The starting design is a nanobody (VHH) that sits against helices and neighboring loops of its target, a carrier domain-containing protein from Xanthomonadales.

Target sequence: MPPRLSTLHKNWIACMESMEHRVREFISTTFPVDAGEELATHQNLLDAGVVDSIGVLTIVTWIEETFEVTVDDEDVLPENLGSIAGIMAYVERKQQEAGHAC

Starting design: EVQLLESGGGEVQPGGSLRLSCAASGFTLSRGPTSWYRQAPGKQREWVSTIILNGETEYAESVKGRFTISRDNAKNTLYLQMSSLRAEDTAVYYCAAYFLLSEDGSSRQYWGQGTLVTVKP

The two are predicted to dock like this:
Amino acid sequence: MPPRLSTLHKNWIACMESMEHRVREFISTTFPVDAGEELATHQNLLDAGVVDSIGVLTIVTWIEETFEVTVDDEDVLPENLGSIAGIMAYVERKQQEAGHAC
Amino acid sequence: EVQLLESGGGEVQPGGSLRLSCAASGFTLSRGPTSWYRQAPGKQREWVSTIILNGETEYAESVKGRFTISRDNAKNTLYLQMSSLRAEDTAVYYCAAYFLLSEDGSSRQYWGQGTLVTVKP
Repeated sequence: MPPRLSTLHKNWIACMESMEHRVREFISTTFPVDAGEELATHQNLLDAGVVDSIGVLTIVTWIEETFEVTVDDEDVLPENLGSIAGIMAYVERKQQEAGHAC
Repeated sequence: EVQLLESGGGEVQPGGSLRLSCAASGFTLSRGPTSWYRQAPGKQREWVSTIILNGETEYAESVKGRFTISRDNAKNTLYLQMSSLRAEDTAVYYCAAYFLLSEDGSSRQYWGQGTLVTVKP
């Protein structure tokens, strides 16, 4: 039997699952993803041909608009924002800096 | 490689104090909830305390007022300050951490190997 989780922990999980859904939906509706294909969270979107360098800027605009955070210019790199996991980690960090992290 | 390593356990008299440490490597502790659990001989592992990303804390009723969880982000280390120790606090103490980067994107909990705290009567 798994140990009980704190209420704070359970709330964080729900928040992060909501974020993952939003990021995945954005990627799959904005970029060329094959019908029926589900991208792995750590999959490199540039290697898969889903996102290019201009696509990273589209992701930045969406992040700032959706999560009300500021993306620093030095962070706008394909290696930072080129996977679902990378985007989630970046957003969570910026939200924490802004005081409204999950 | 993700690792959590507890230390600071030992023998202590009732009413005494100990500070447990949990050093993390391979990930950043502050990016997910981190917790202490304990398991007394012959009993189920029980939750003790959690600290989340923004620093909010939660405690099991049995330890409120006696135990304090904290995190040092610079050292990537979780602490449990235990005071007013009782015989019933005797247990192996485990740290646990969640982090975002799992292979399929689900949240994942990792465990340390534990550190023994014995409160001798």

All structures and outcomes here are computed predictions, and none was measured. Residues are numbered sequentially along each chain, not by an antibody scheme.

All three binding loops, the CDRs, take part. Pro33 in CDR1 and Tyr98 in CDR3 rest on target His9 and Trp12, while Glu58 in CDR2 hydrogen-bonds to target Ser6 and the backbone of Thr7 and Leu8. Framework Tyr37 and Trp111 lie against target Pro3. This design is the first running best.

Problem: What does Glu58Asn do in CDR2?

Solution: It is predicted to be very harmful. Glutamate forms hydrogen bonds with target Ser6, Thr7 and Leu8, whereas the mutant cannot be placed reliably on the target. The shorter, neutral asparagine probably cannot sustain that network.

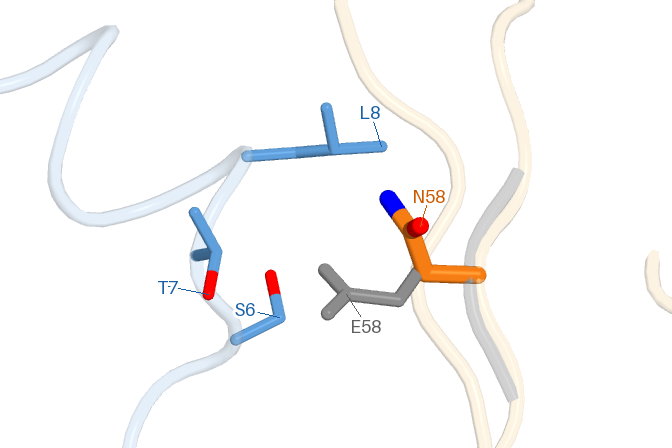
Glu58Asn is overlaid on the earlier pose, with the old side chain gray, the new one orange and target Ser6, Thr7 and Leu8 blue. Throughout, dashed lines are the polar contacts of just the one model drawn; some don't hold up in repeat predictions, and the text doesn't count them.

Problem: How does Ser102Pro fare in CDR3?

Solution: It is predicted to be harmless, but brings no gain and is not kept. Serine's backbone hydrogen bond to target His42 gives way to a glancing contact with target Ala85, suggesting that this bond is dispensable here.

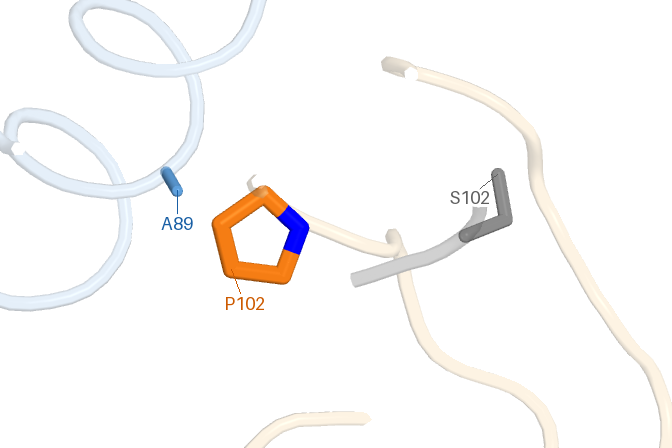
Ser102Pro appears near target Ala89, with the old binder overlaid on the new pose.

Problem: What happens when Leu101Asp puts an acid in CDR3?

Solution: The modelled interaction is about the same, and the starting design stays. Leucine leans on target Ala85, while aspartate finds no lasting partner. Binder Leu100 and Ser102 also release target Met16 and His42, so this part of the loop may contribute little as it stands.

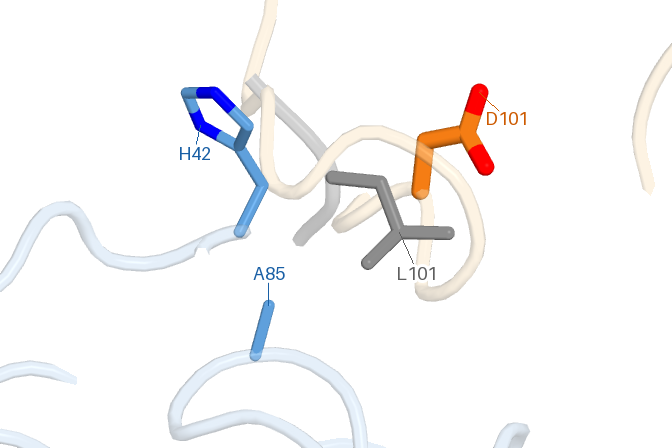
Leu101Asp is shown with target His42 and Ala85.

Problem: Does Gly32Leu, which adds a side chain in CDR1, change anything?

Solution: It is computed to be neutral and is set aside. Glycine only grazes target Trp12, and leucine makes no consistent contact, so the added bulk apparently goes unused.

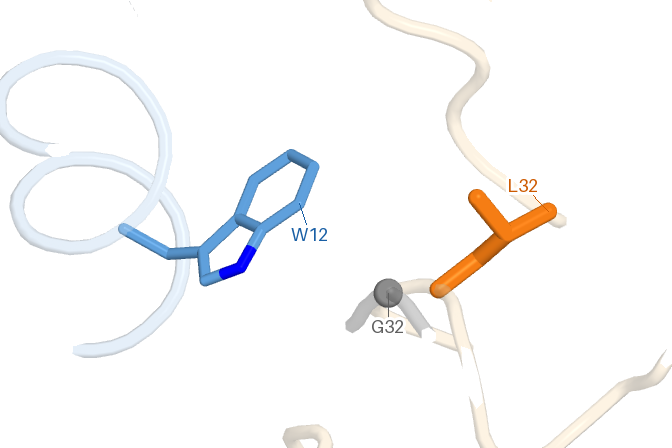
Gly32Leu is shown beside target Trp12.

Problem: What follows from Ser102Leu in CDR3?

Solution: The modelled interaction gets stronger, and this mutant becomes the running best. Both residues bond to target His42 through their backbone, so their own contacts do not explain the gain. The loop may resettle: neighboring binder Leu101 leaves target Ala85 and now lies against target Glu20 and Met88.

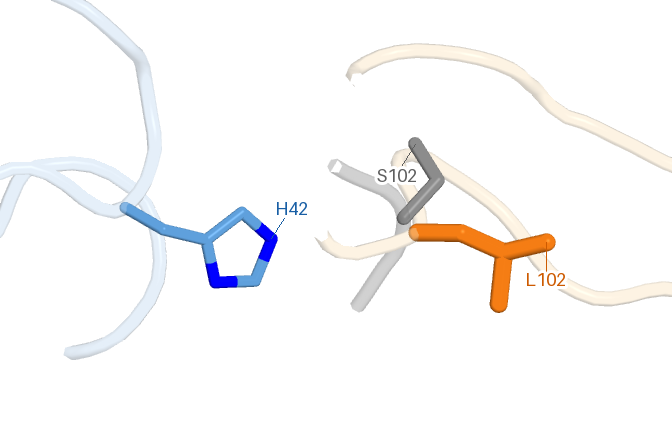
Ser102Leu is shown with target His42.

Problem: How does the design respond to Pro33Phe in CDR1?

Solution: The mutation is computed to be strongly unfavorable and is dropped. Proline fits against target His9 and Trp12, but with phenylalanine no dependable binding arrangement emerges. The large aromatic ring probably overfills a close fit against the helix.

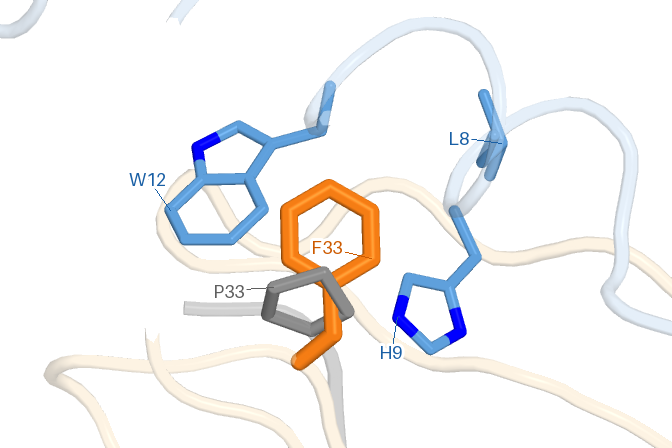
Pro33Phe is shown with target Leu8, His9 and Trp12.

Problem: What does the charge reversal Glu58Lys do in CDR2?

Solution: The modelled interaction gets much weaker, so glutamate stays. In place of its hydrogen-bonded seat on target Ser6, Thr7 and Leu8, there is no convincing placement at all. Lysine's charged amine cannot accept hydrogen bonds, which is probably what this site requires.

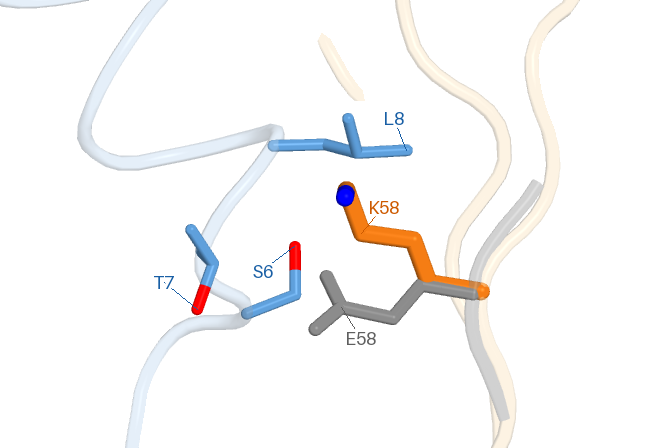
Glu58Lys is overlaid on the earlier pose beside target Ser6, Thr7 and Leu8.

Problem: What is the effect of Leu101Tyr in CDR3?

Solution: It is predicted to be helpful and joins Ser102Leu in the running best. Tyrosine keeps leucine's contacts with target Glu20 and Met88 and its backbone hydrogen bond to target His42, and also reaches target Thr41. The longer, flat side chain seems to cover this partly polar surface more fully.

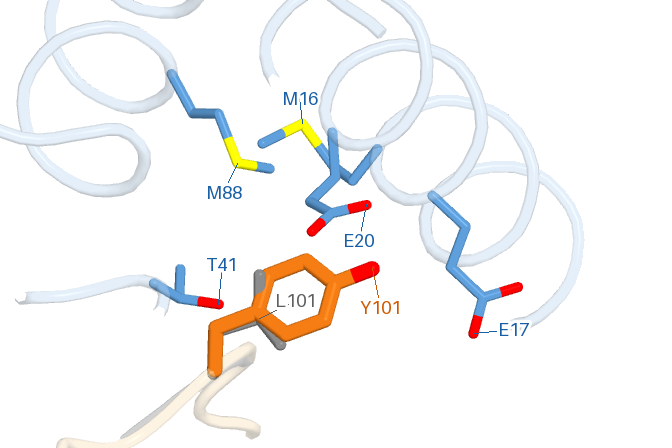
Leu101Tyr is shown among target Met16, Glu17, Glu20, Thr41 and Met88.

Problem: How does Tyr101Gln fare at the same position?

Solution: It is predicted to be harmful, and tyrosine is retained. Glutamine holds none of tyrosine's contacts with target Glu20, Thr41, His42 and Met88. A flexible polar chain appears to be a poor substitute for the ring's broad face.

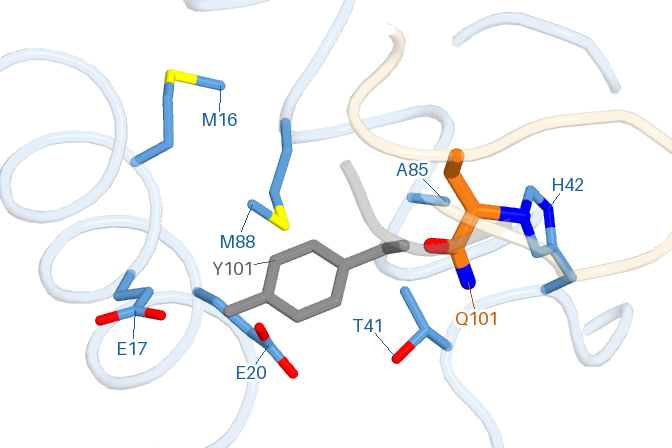
Tyr101Gln is shown with target residues including Glu20, Thr41, His42 and Met88.

Problem: What does Gln109Thr do farther along CDR3?

Solution: It is computed to be unfavorable and is not kept. Glutamine only brushes target Leu5 and His9, and the shorter threonine has no persistent contact. So small a difference does not readily explain the loss.

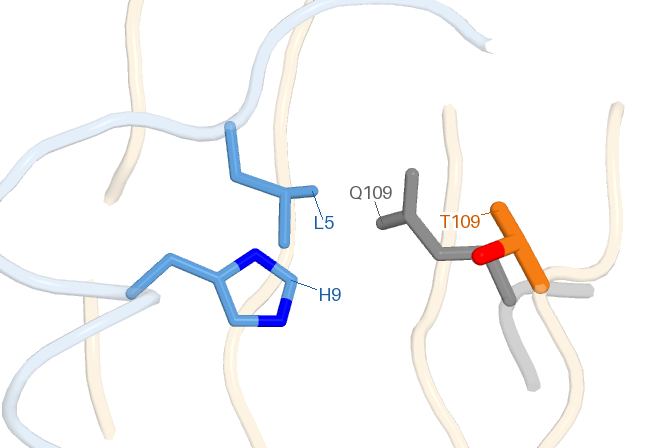
Gln109Thr is shown near target Leu5 and His9.

Problem: What happens when Leu102Phe adds a ring to CDR3?

Solution: The modelled interaction gets weaker, and leucine stays. Phenylalanine meets target Thr41 but loses the backbone hydrogen bond to target His42, while binder Arg31 moves away from the like charge of target Arg93. Proline lost that bond without cost, so the cause may instead be the ring disturbing how the loop sits.

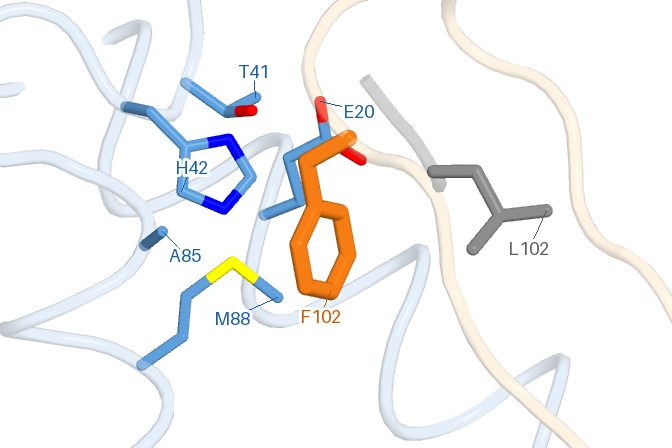
Leu102Phe appears with target residues including Thr41 and His42, with the old binder overlaid on the new pose.

Problem: How does Ile52Ser in CDR2 compare with the running best?

Solution: It is predicted to be harmless, but is not carried forward. Serine touches target Leu8 as isoleucine does. Binder Ser30 gains a backbone hydrogen bond to target Gln96, and binder Arg31 and Thr50 meet target Arg93 and Leu8 respectively, perhaps offsetting the smaller side chain.

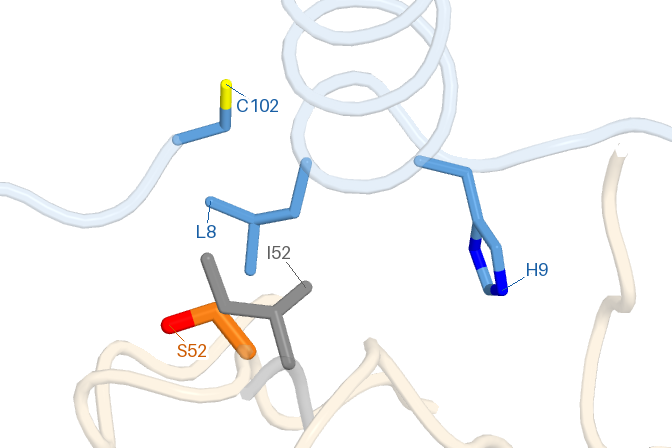
Ile52Ser is shown with target Leu8, His9 and Cys102.

Problem: What follows from Leu53Pro in CDR2?

Solution: It is computed to be favorable and enters the running best. Leucine rests on target Glu92, whereas proline lies against target Trp12 and makes a backbone hydrogen bond to target Gln96. Binder Ile52 also reaches that tryptophan, although binder Trp47 loses contact with target Arg4 and binder Glu58 fits less snugly against target Ser6 and Thr7. Proline's constrained backbone may shape the loop around the tryptophan ring.

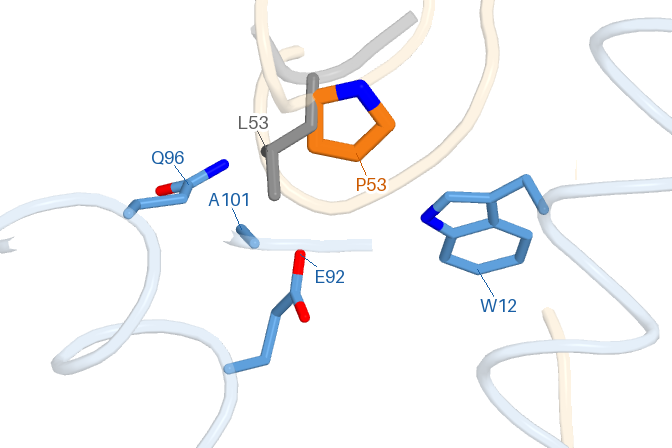
Leu53Pro is shown with target Trp12, Glu92, Gln96 and Ala101.

Problem: What is the effect of Glu58His in CDR2?

Solution: It is predicted to be harmful and is dropped. Histidine keeps the hydrogen bond to target Ser6 and the contact with target Leu8, and binder Thr50 settles against that serine. The bonds to the backbone of target Thr7 and Leu8 disappear, however. These residues begin a helix, where free backbone NH groups suit a carboxylate, which may explain why asparagine, lysine and histidine all fall short.

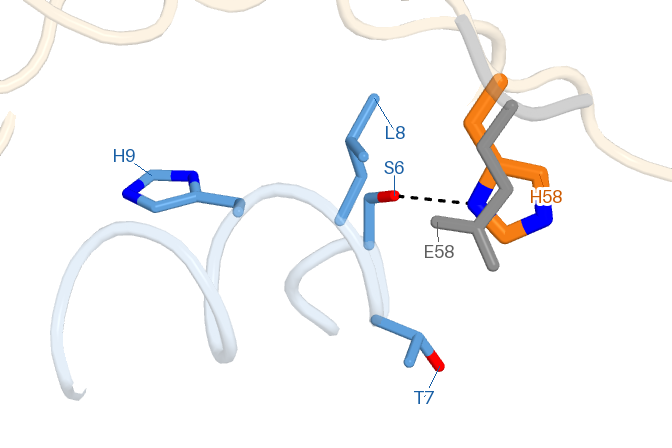
Glu58His is shown with target Ser6, Thr7, Leu8 and His9.

Problem: How does Pro33Asp fare in CDR1?

Solution: The modelled interaction gets weaker, so proline remains. Aspartate still touches target His9 and Trp12 and even hydrogen-bonds to the histidine. Elsewhere, binder Tyr37 and Tyr101 lose hydrogen bonds to target Arg4 and His42, and binder Arg45 leaves target Pro3. The new bond may not repay the cost of burying a charge and shifting the binder.

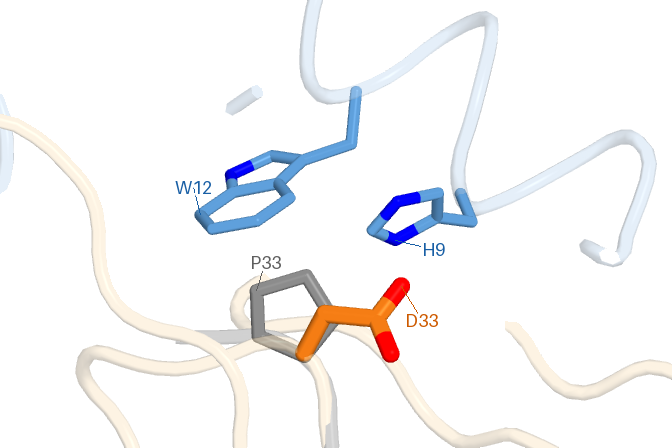
Pro33Asp is shown beside target His9 and Trp12.

Problem: What does Tyr101Ala do in CDR3?

Solution: It is computed to be unfavorable and is not kept. Alanine loses tyrosine's contacts with target Glu20, Thr41, His42 and Met88, and binder Leu102 also releases that histidine. Binder Thr50 gains a hydrogen bond to target Ser6, apparently too little to replace the ring.

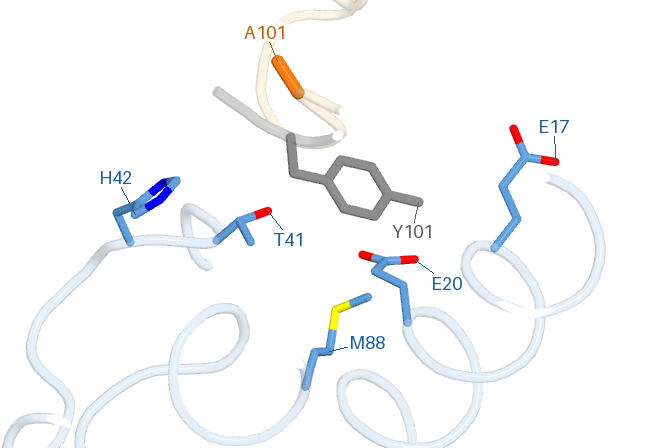
Tyr101Ala is shown with target Glu17, Glu20, Thr41, His42 and Met88.

Problem: What happens when Glu103Thr removes a charge from CDR3?

Solution: The modelled interaction is essentially unchanged, and the running best stands. Both side chains lie against target His42, so this contact does not seem to depend on charge.

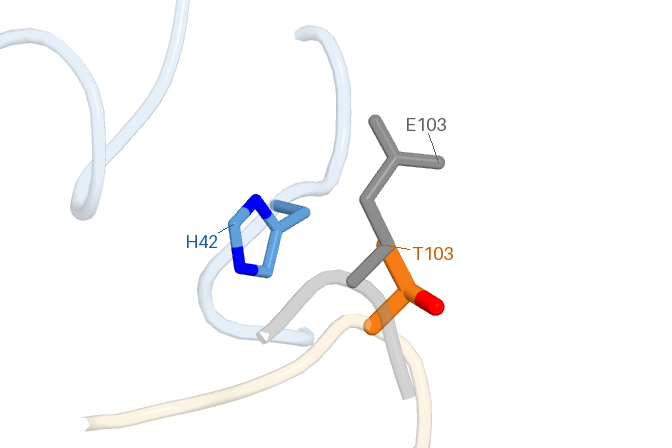
Glu103Thr is shown beside target His42.

Problem: How does the design respond to Thr57Phe in CDR2?

Solution: The mutation is predicted to be harmless but is not adopted. Either residue only skims target Leu8, so the ring seems to add little. Binder Leu102 loses its backbone hydrogen bond to target His42 without evident cost.

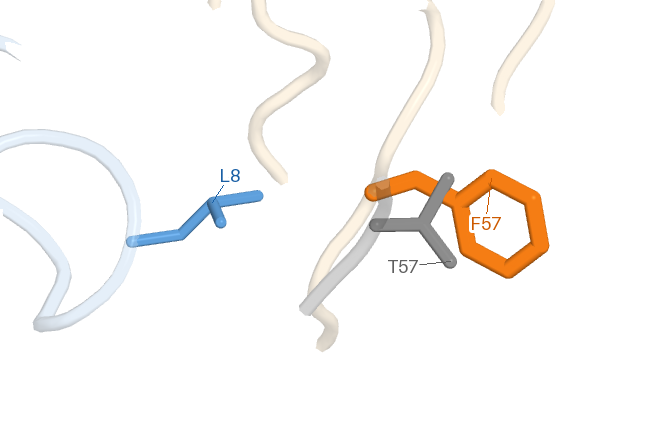
Thr57Phe is shown near target Leu8.

The best design overall carries Leu53Pro, Leu101Tyr and Ser102Leu: EVQLLESGGGEVQPGGSLRLSCAASGFTLSRGPTSWYRQAPGKQREWVSTIIPNGETEYAESVKGRFTISRDNAKNTLYLQMSSLRAEDTAVYYCAAYFLYLEDGSSRQYWGQGTLVTVKP

Its modelled interaction is much stronger than that of the starting design, and its interface is predicted with moderate confidence.

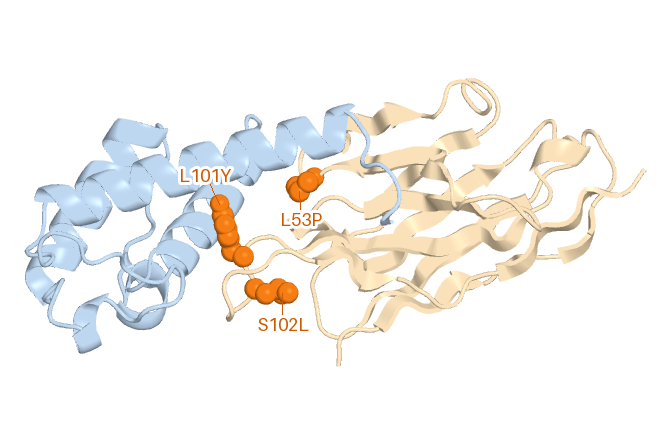
The whole final complex is shown with the target pale blue, the binder pale orange and the side chains changed by Leu53Pro, Leu101Tyr and Ser102Leu as orange spheres.

The predictions favor a binder anchored on the target helix that begins at Thr7. Binder position 58 calls for glutamate to bond to the start of that helix, and position 33 for compact, uncharged proline against target His9 and Trp12. Proline at 53 adds cover over the same tryptophan. Binder Tyr98 and Leu100 also line the helix, and the framework covers target Pro3, though these residues are not varied. In CDR3, the predictions favor tyrosine at 101, spanning target Glu20, Thr41 and Met88, with leucine beside it at 102.

Binder positions 32, 52, 57 and 103 each tolerate the one substitution tried. The predictions argue against replacing Glu58, placing a bulky ring or an acid at 33, trading Tyr101 for a small or flexible polar residue, and using phenylalanine at 102 or threonine at 109.